The target is the DUF1573 domain-containing protein of Segatella buccae.

Target sequence: MIKDENWEWKFIFKEKKKILLHQYKDTITTFFDYYNYTDKVQLIDTIKTSCGCTKVRYPHKPIRVGEKGKIFISIDVTNDSGYFGKTIAVYFHEQKPIMLRVLGKKEYRETRIDN

Starting antibody Fv, numbered sequentially along each chain: VH: QVQLPESGPRLVKPSETLSLTCSVSGEFITNINYFWTWIRQHPGKGLEWIGNIYGEGITIYSPSLKTRLTISIDTSKNQFYLRLNSATAADTAVYYCARQSGSSVGIPPLNYSIDVWGQGTTVTVSS VL: DIVMTQSPLSLPVTPGEPASISCRSSQSLVYSYGINYLDWYLQKPGQSPQLLIYLASKRASGVPDRFSGSGSGTYFTLKISRVEAEDVGVYYCMQNLTYTDTFGQGTKVEIK

A model of the two together, with the target as the first chain:
């Protein structure tokens, strides 16, 4: 695997923003890859979300140096229309939160109307 | 050019709530590269960090002020606010709002420097 | 909270002479790979503070090269190679490694 310098220097997340256009479902799932490129064991104390519509699954055990994994995101966008943005704050032990964002556009399929 | 004027009453009575507004111009308060910070300076003394707020409404407060402190944001007005309940004479200070780097992108090393400061507003807590 | 201690608290200087200010933290400010989350700010008389140095040693935009920062871990130094009259004011170190930010007490630099 070719080393990505931006990956190593973006703290532990490969990317901090997902853009999910043209969504037709009321529940959207995605993930954020992480890699502990630091020289210290990392622990996620908690994850806070900008609304209760967002569910997050993450490791509750310490993340070893060099360990890779995923944070899984499930978003209920039933009440969203058009563009939406959801923020996930990841609180590593005694550190400022890292903000992850999921941006998207919810579209409804055209419904047939009987004349 | 980013500017951060502070506004609010200059005199607050003891036990009342100290309330300040920071009006952000020249940039959207929702810019993901930054978060927004309140700092104060007591007469003849140094700087004290109060707390901060991200564009999405997430806050971090100084432990010494947490029980009395509310920081809030109104993205439609491009403003953020400081509310400190139960004011005492010890809250007399010059209050600064500031822009703090929270770079989520870019080449390391990342930083959390405070690169834009308001002009400061003096609040006196006195009967 | 991480306690930041500056020395000296008052520093009378003669223009053209070097000056040095130290800052000690109660905990290491090293994050990873030798990166130290330590800033220096200058508050000139009657002005708001301004950023001078970030990440222990990097000069902010527009800051003259007579200002330099050094140090690692728990001990940091701000040096002015030749003090000018415009350098008077109060210098603060600040740590921003943890979720709370803390300032040193300040060092007042003034002309003798």
């Amino acid at each position: 695997m070719i080393k990505d310098e931006n990956w190593e220097w973006k703290f532990i997340f490969k990317e901090k923003k997902k853009i999910l256009l043209h969504q037709y479902k009321d529940t959207i799932t995605t993930f954020f890859d992480y890699y502990n490129y630091t020289d210290k064991v990392q622990l996620i104390d908690t994850i806070k979300t900008s609304c209760g519509c967002t569910k997050v699954r993450y490791p509750h055990k310490p993340i070893r140096v060099g360990e890779k994994g995923k944070i899984f995101i499930s978003i209920d966008v039933t009440n969203d229309s058009g563009y939406f943005g959801k923020t996930i704050a990841v609180y590593f032990h005694e550190q400022k939160p890292i903000m992850l964002r999921v941006l998207g556009k919810k579209e409804y399929r055209e419904t047939r109307i009987d004349n | 050019q980013v500017q951060l004027p502070e506004s609010g009453p200059r005199l607050v009575k003891p036990s009342e709530t100290l309330s300040l507004t920071c009006s952000v111009s020249g940039e959207f308060i929702t810019n993901i590269n930054y978060f927004w910070t309140w700092i104060r300076q007591h007469p003849g003394k140094g700087l004290e960090w109060i707390g901060n707020i991200y564009g999405e409404g997430i806050t971090i407060y100084s432990p010494s002020l947490k029980t009395r402190l509310t920081i809030s944001i109104d993205t439609s007005k491009n403003q953020f606010y400081l509310r400190l309940n139960s004011a005492t004479a010890a809250d007399t200070a010059v209050y600064y709002c500031a822009r703090q780097s929270g770079s989520s992108v870019g080449i390391p090393p990342l930083n959390y420097s405070i690169d834009v400061w308001g002009q400061g507003t003096t609040v006196t807590v006195s009967s | 909270d991480i306690v930041m201690t500056q020395s000296p608290l008052s520093l009378p200087v003669t223009p053209g002479e070097p000056a040095s200010i130290s800052c000690r933290s109660s905990q290491s400010l090293v994050y990873s790979y030798g990166i130290n989350y330590l800033d220096w700010y200058l508050q000139k008389p009657g002005q708001s503070p301004q950023l001078l140095i970030y990440l222990a040693s990097k000069r902010a935009s527009g800051v003259p090269d007579r200002f330099s920062g050094s140090g690692s871990g728990t001990y940091f130094t701000l040096k002015i190679s030749r003090v000018e009259a415009e350098d008077v004011g109060v210098y603060y170190c600040m740590q921003n490694l943890t979720y709370t930010d803390t300032f040193g007490q300040g060092t007042k630099v003034e002309i003798k």

All structures and outcomes described here are computed predictions, and none has been tested by experiment.

Carrying heavy Y54D, heavy S104W and light Y33A, the first design is predicted to bind far worse than the starting antibody, which remains the incumbent. Originally, heavy Y54 rests against target P97 and M99, heavy S104 grazes target K16, and light Y33 contacts target W9 and Y37. No reliable complex emerges for the variant, so the loss of two aromatic contacts is only a plausible cause.

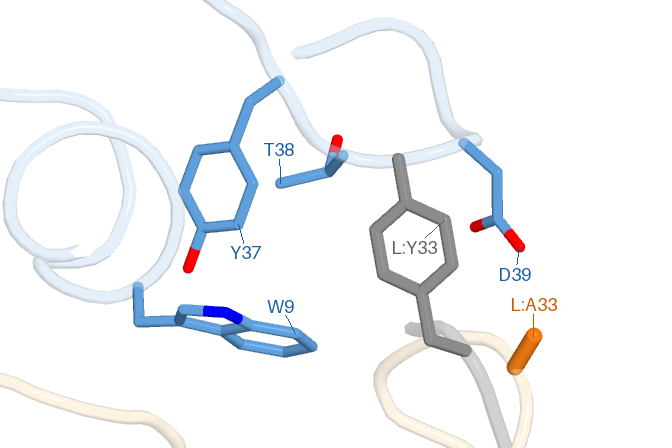
Light Y33A is laid onto the earlier pose beside target W9, Y37, T38 and D39, with the old side chain gray, the new one orange and target residues blue. Dashes in these pictures mark polar contacts in a single prediction; a bond that most other predictions lack is treated as absent in the text.

Heavy Y54F, heavy I58P and light D101S together likely make a far poorer binder than the incumbent. The model cannot place this design with confidence. Serine cannot keep the salt bridge from light D101 to target K96, proline may distort heavy CDR-H2, and phenylalanine lacks the tyrosine hydroxyl; any of these could contribute.

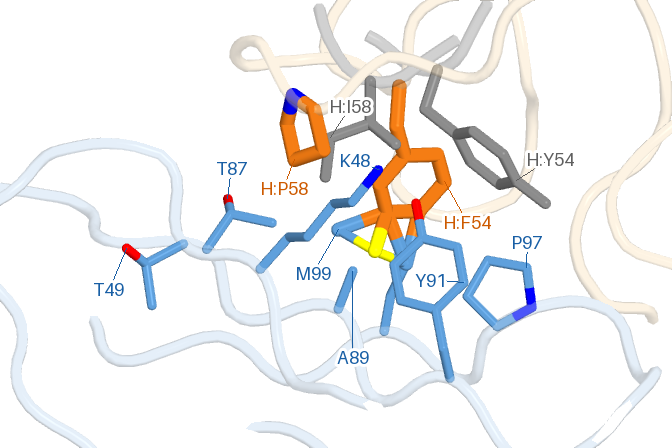
Heavy Y54F and I58P are shown with target K48, A89, Y91, P97 and M99.

In this model, heavy Y34H and I60D appear to leave the antibody far better at binding the target, and the design becomes the incumbent. Heavy I60 lay against target P97, whereas the aspartate contacts and hydrogen-bonds to target Y91, whose hydroxyl suits a carboxylate partner. Heavy H34 brushes target M99, where the tyrosine had no steady contact. The pose also shifts, bringing heavy F35 onto target M99 and heavy I58 onto target K48, so neither replacement can be credited alone.

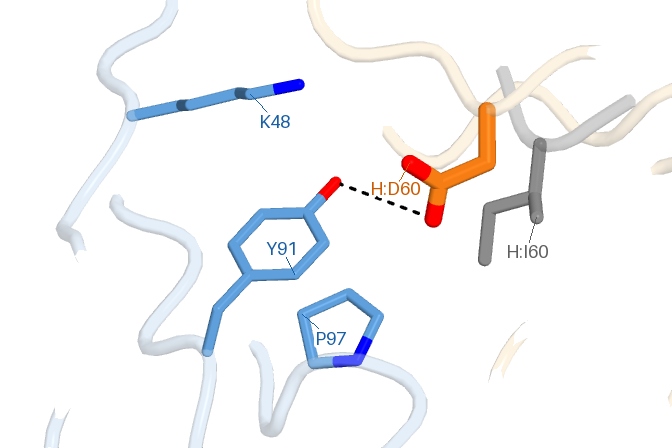
Heavy I60D is shown with target K48, Y91 and P97.

When heavy Y54Q and S104L are added, the hold on the target is expected to loosen greatly. Glutamine keeps the contact with target M99 but loses P97, while the leucine only skims target K16 and M99. In the shifted pose, heavy I32 also leaves target K16, M99 and L100. Aromatic rings stack well on proline, which may explain part of the loss.

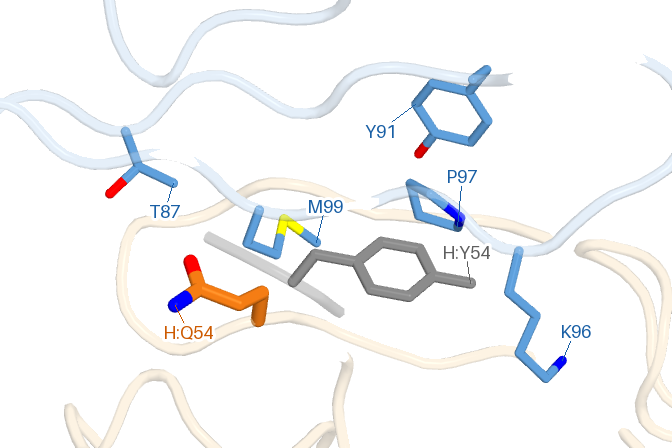
Heavy Y54Q is shown with target Y91, K96, P97 and M99.

With heavy G106V and light Y99D, the modelled antibody appears to bind far less tightly. The valine trades a backbone hydrogen bond to target Y37 for contact with target I2 and F11. Light Y99 lay against target K96 and bonded to the backbone of target E94; the aspartate hardly reaches either, and its charge may sit poorly beside that glutamate.

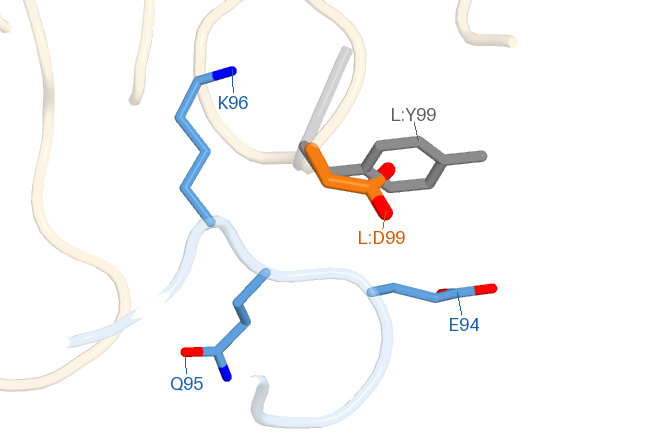
Light Y99D is shown with target E94, Q95 and K96.

Carrying heavy P108K, light Y33F and light D101E, the design is predicted to bind worse than the incumbent. The lysine gives up the proline's contacts with target I12 and T38. Light F33 still covers target T38 and D39 but loses the hydrogen bonds to target Y37 and D39. Light E101 preserves the salt bridge to target K96, although its extra length may contribute to the accompanying shift in pose.

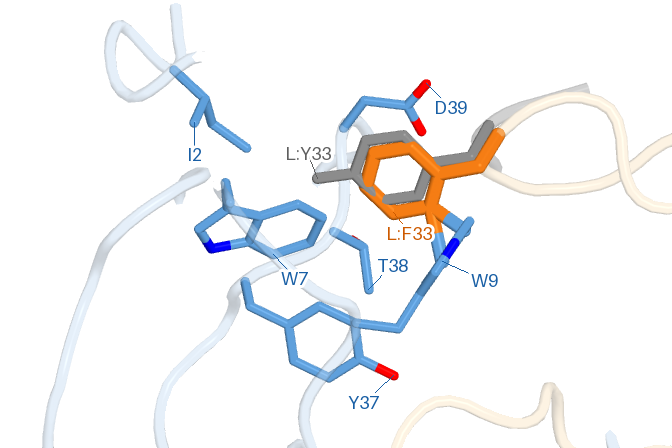
Light Y33F is shown with target W7, Y37, T38 and D39.

Heavy Y112D and light Y33R likely yield a far poorer binder than the incumbent. They remove one ring from target K96 and another from target T38 and D39. Although each new charge might seem to complement its neighbor on the target, no dependable pose results, and the cause remains unresolved.

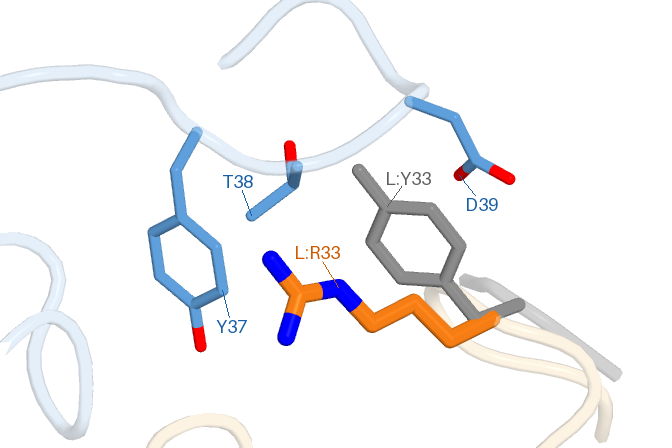
Light Y33R is shown with target Y37, T38 and D39.

In this model, heavy N33D, heavy P109L and light Y31G appear to leave binding no better or worse, and they are not carried forward. Neither new heavy residue touches the target steadily, and light G31 loses most of the tyrosine's contact with target K40. As the pose moves, light S32 and L97 engage target Q95, formerly contacted by heavy P109, which may offset the losses.

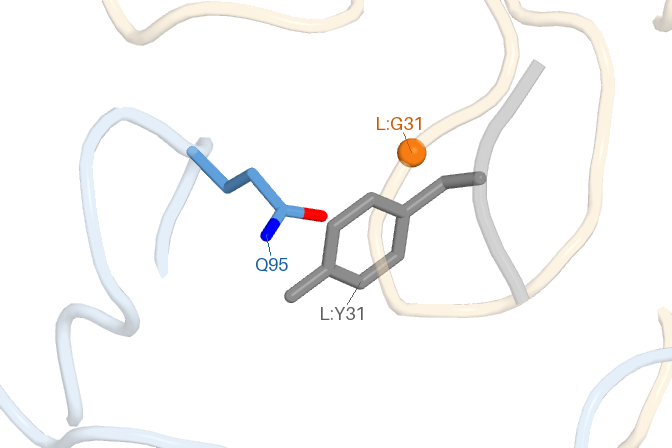
Light Y31G is shown beside target Q95, with the old binder laid onto the new pose.

Once heavy E56H and Y112W are present, the hold on the target is expected to loosen. Heavy E56 only grazed target T49 and S50, whereas the histidine hydrogen-bonds to target T87 and meets R101. The tryptophan stays on target K96. These local contacts do not explain the decline, though the pose shifts and heavy I32, F35 and P108 each lose a hydrophobic contact.

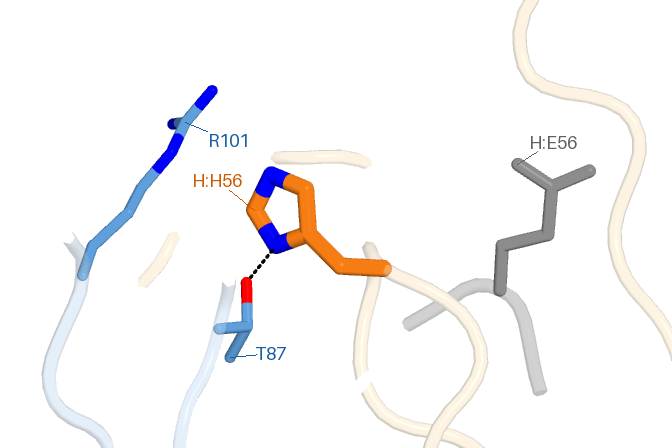
Heavy E56H is shown beside target T87 and R101, with the old binder laid onto the new pose.

With heavy T30I, S103I and P109E, the modelled antibody appears to bind more tightly, and this design becomes the incumbent. Heavy T30 and P109 had rested on target R101 and Q95; now heavy I30, I103 and E109 merely brush target R101, K16 and F11, respectively. The benefit may be indirect, since the adjusted pose adds hydrogen bonds from light S32 to the backbone of target D39 and from the light N96 backbone to target K96.

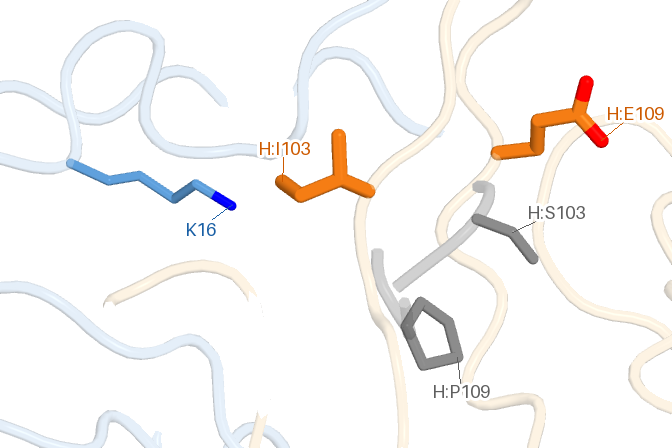
Heavy P109E and S103I are shown with target K16, with the old binder laid onto the new pose.

Carrying heavy Y54Q and S104L on this new background, the design is predicted to bind far worse than the incumbent. This time the pair gives no trustworthy pose. Heavy S104 has no steady contact to lose, which points tentatively to the removal of heavy Y54 from target P97 and M99.

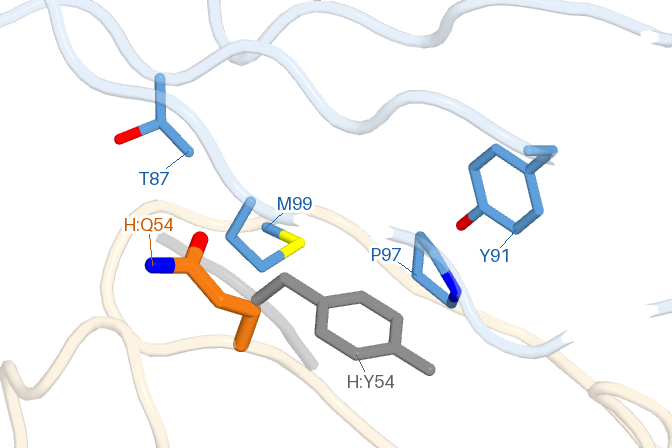
Heavy Y54Q is shown with target T87, Y91, P97 and M99.

Heavy Y54H and light Y99L likely produce a far poorer binder than the incumbent. Histidine keeps target M99 and hydrogen-bonds to target Y91 but, like glutamine, loses P97. The leucine contacts target Y91 in place of K96. Heavy F35 picks up target P97, apparently without making up for the two tyrosines.

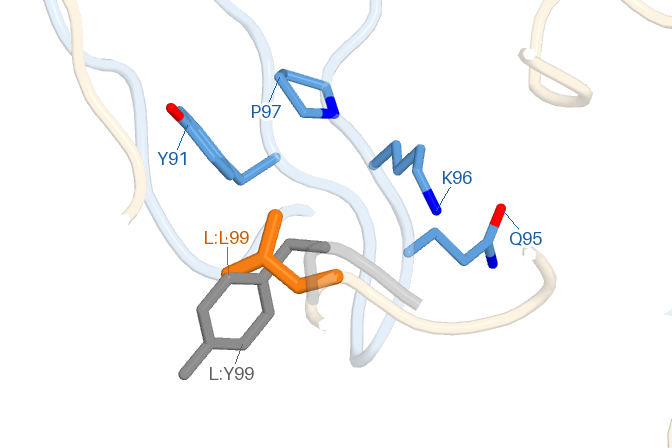
Light Y99L is shown with target Y91, Q95, K96 and P97.

In this model, heavy Y54Q and S104L combined with light Y37K appear to leave the antibody worse at binding. Glutamine again retains target M99 without P97, and neither of the other positions touches the target steadily, before or after. The decline is smaller than with the heavy pair alone, suggesting that light K37 helps indirectly in this combination, perhaps through the new contacts of heavy E109 with target I12.

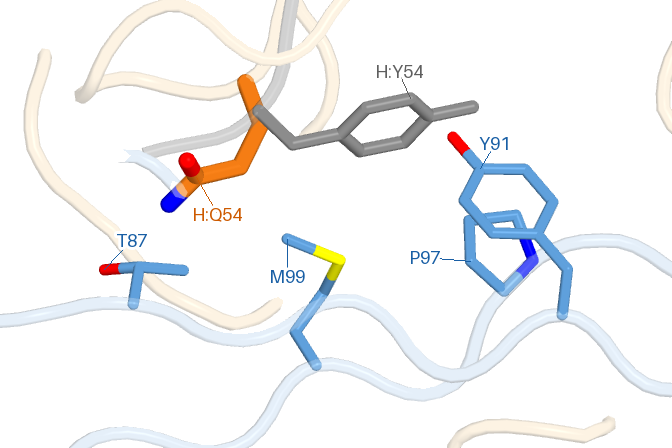
Heavy Y54Q is drawn among target T87, Y91, P97 and M99.

When heavy F35L, light Y31R and light Y33L are present, the hold on the target is expected to weaken. Heavy L35 keeps target K96 and M99, and light R31 keeps target Q95 while adding hydrogen bonds to target K40 and H93. Light L33, however, loses target W9 and Y37, and in the altered pose light S32 no longer bonds to target D39. These losses may outweigh the gains.

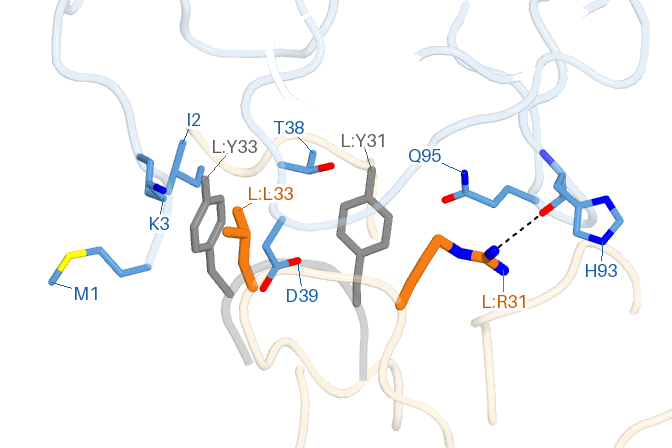
Light Y33L and Y31R are shown with target I2, T38, D39, H93 and Q95.

With heavy P108I, heavy E109M and light Y33Q, the modelled antibody appears to bind about as tightly, and the incumbent stays. The pose shifts, heavy I108 meets target K10 and I12 instead of W9, and heavy M109 has no steady partner. Light Q33 loses target Y37 and T38 but keeps both the W9 contact and its backbone bond to D39. A ring at this position therefore seems dispensable, at least alongside these replacements.

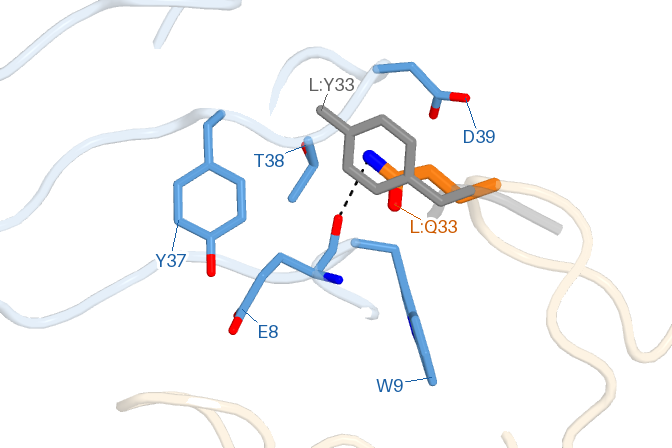
Light Y33Q is shown with target W9, Y37, T38 and D39.

Carrying heavy G102Q, light Y33D and light D101L, the design is predicted to bind worse than the incumbent. Heavy Q102 gains only a glancing contact with target K16. Light D33 retains just a faint touch on target W9 and may be repelled by target D39, while light L101 forfeits the salt bridge to target K96. Either light-chain loss could account for the result.

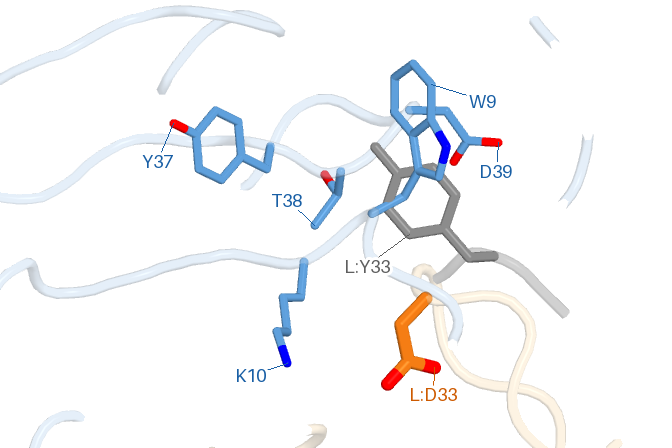
Light Y33D is shown with target W9, K10, Y37, T38 and D39.

Heavy T59D, heavy G106S and light T98G likely give a poorer binder than the incumbent. Heavy D59 and light G98 keep their backbone hydrogen bonds to target K48 and K96, respectively, and heavy position 106 still has no steady contact. Heavy I32 loses target L100, but the contacts explain little; exchanging glycines may alter loop flexibility.

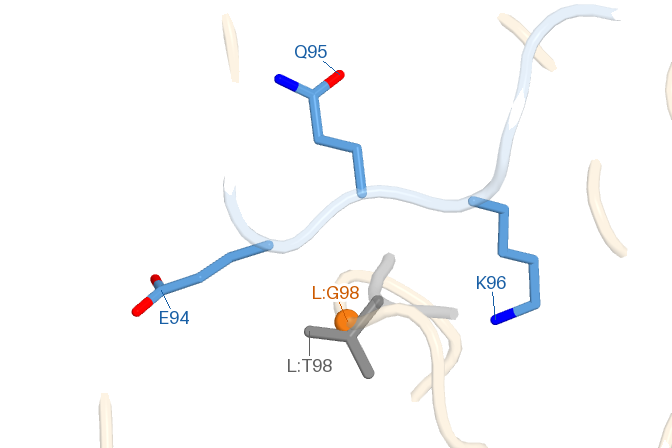
Light T98G is shown with target E94, Q95 and K96.

The best design overall carries heavy T30I, Y34H, I60D, S103I and P109E with an unchanged light chain. It is predicted to bind far better than the starting antibody, through a confidently modelled interface.

Final sequence: VH: QVQLPESGPRLVKPSETLSLTCSVSGEFIININHFWTWIRQHPGKGLEWIGNIYGEGITDYSPSLKTRLTISIDTSKNQFYLRLNSATAADTAVYYCARQSGISVGIPELNYSIDVWGQGTTVTVSS VL: DIVMTQSPLSLPVTPGEPASISCRSSQSLVYSYGINYLDWYLQKPGQSPQLLIYLASKRASGVPDRFSGSGSGTYFTLKISRVEAEDVGVYYCMQNLTYTDTFGQGTKVEIK

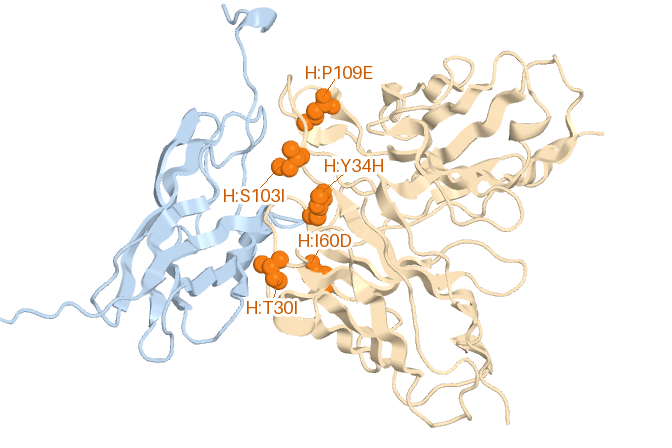
The whole final complex is shown with the target pale blue, the binder pale orange and the side chains that differ from the start as orange spheres.

The predictions favor a binder that surrounds target K96, with a carboxylate at light 101, aromatic side chains at heavy 35, heavy 112 and light 99, and backbone hydrogen bonds from light 96 and 98. Next to it, they favor tyrosine at heavy 54 across target P97 and M99, and a hydrophobic residue at heavy 32 against target M99 and L100. Acidic residues suit heavy 56, which reaches target T87 and R101, and heavy 60, which reaches target K48 and Y91, with heavy I58 supplying nonpolar contact between them. Along target W9 and Y37 to D39, the preferred arrangement is a hydrogen-bonding serine at light 32 and tyrosine at light 33, where glutamine is tolerated in one combination.

The predictions disfavor designs that replace heavy Y54 or light Y99, remove the charge at light 101, or put a very small or charged residue at light 33. Because every design combines replacements, these preferences remain inferences. Both predicted gains leave the residues around target K96 and heavy Y54 unchanged and alter heavy-chain loop positions outside that core.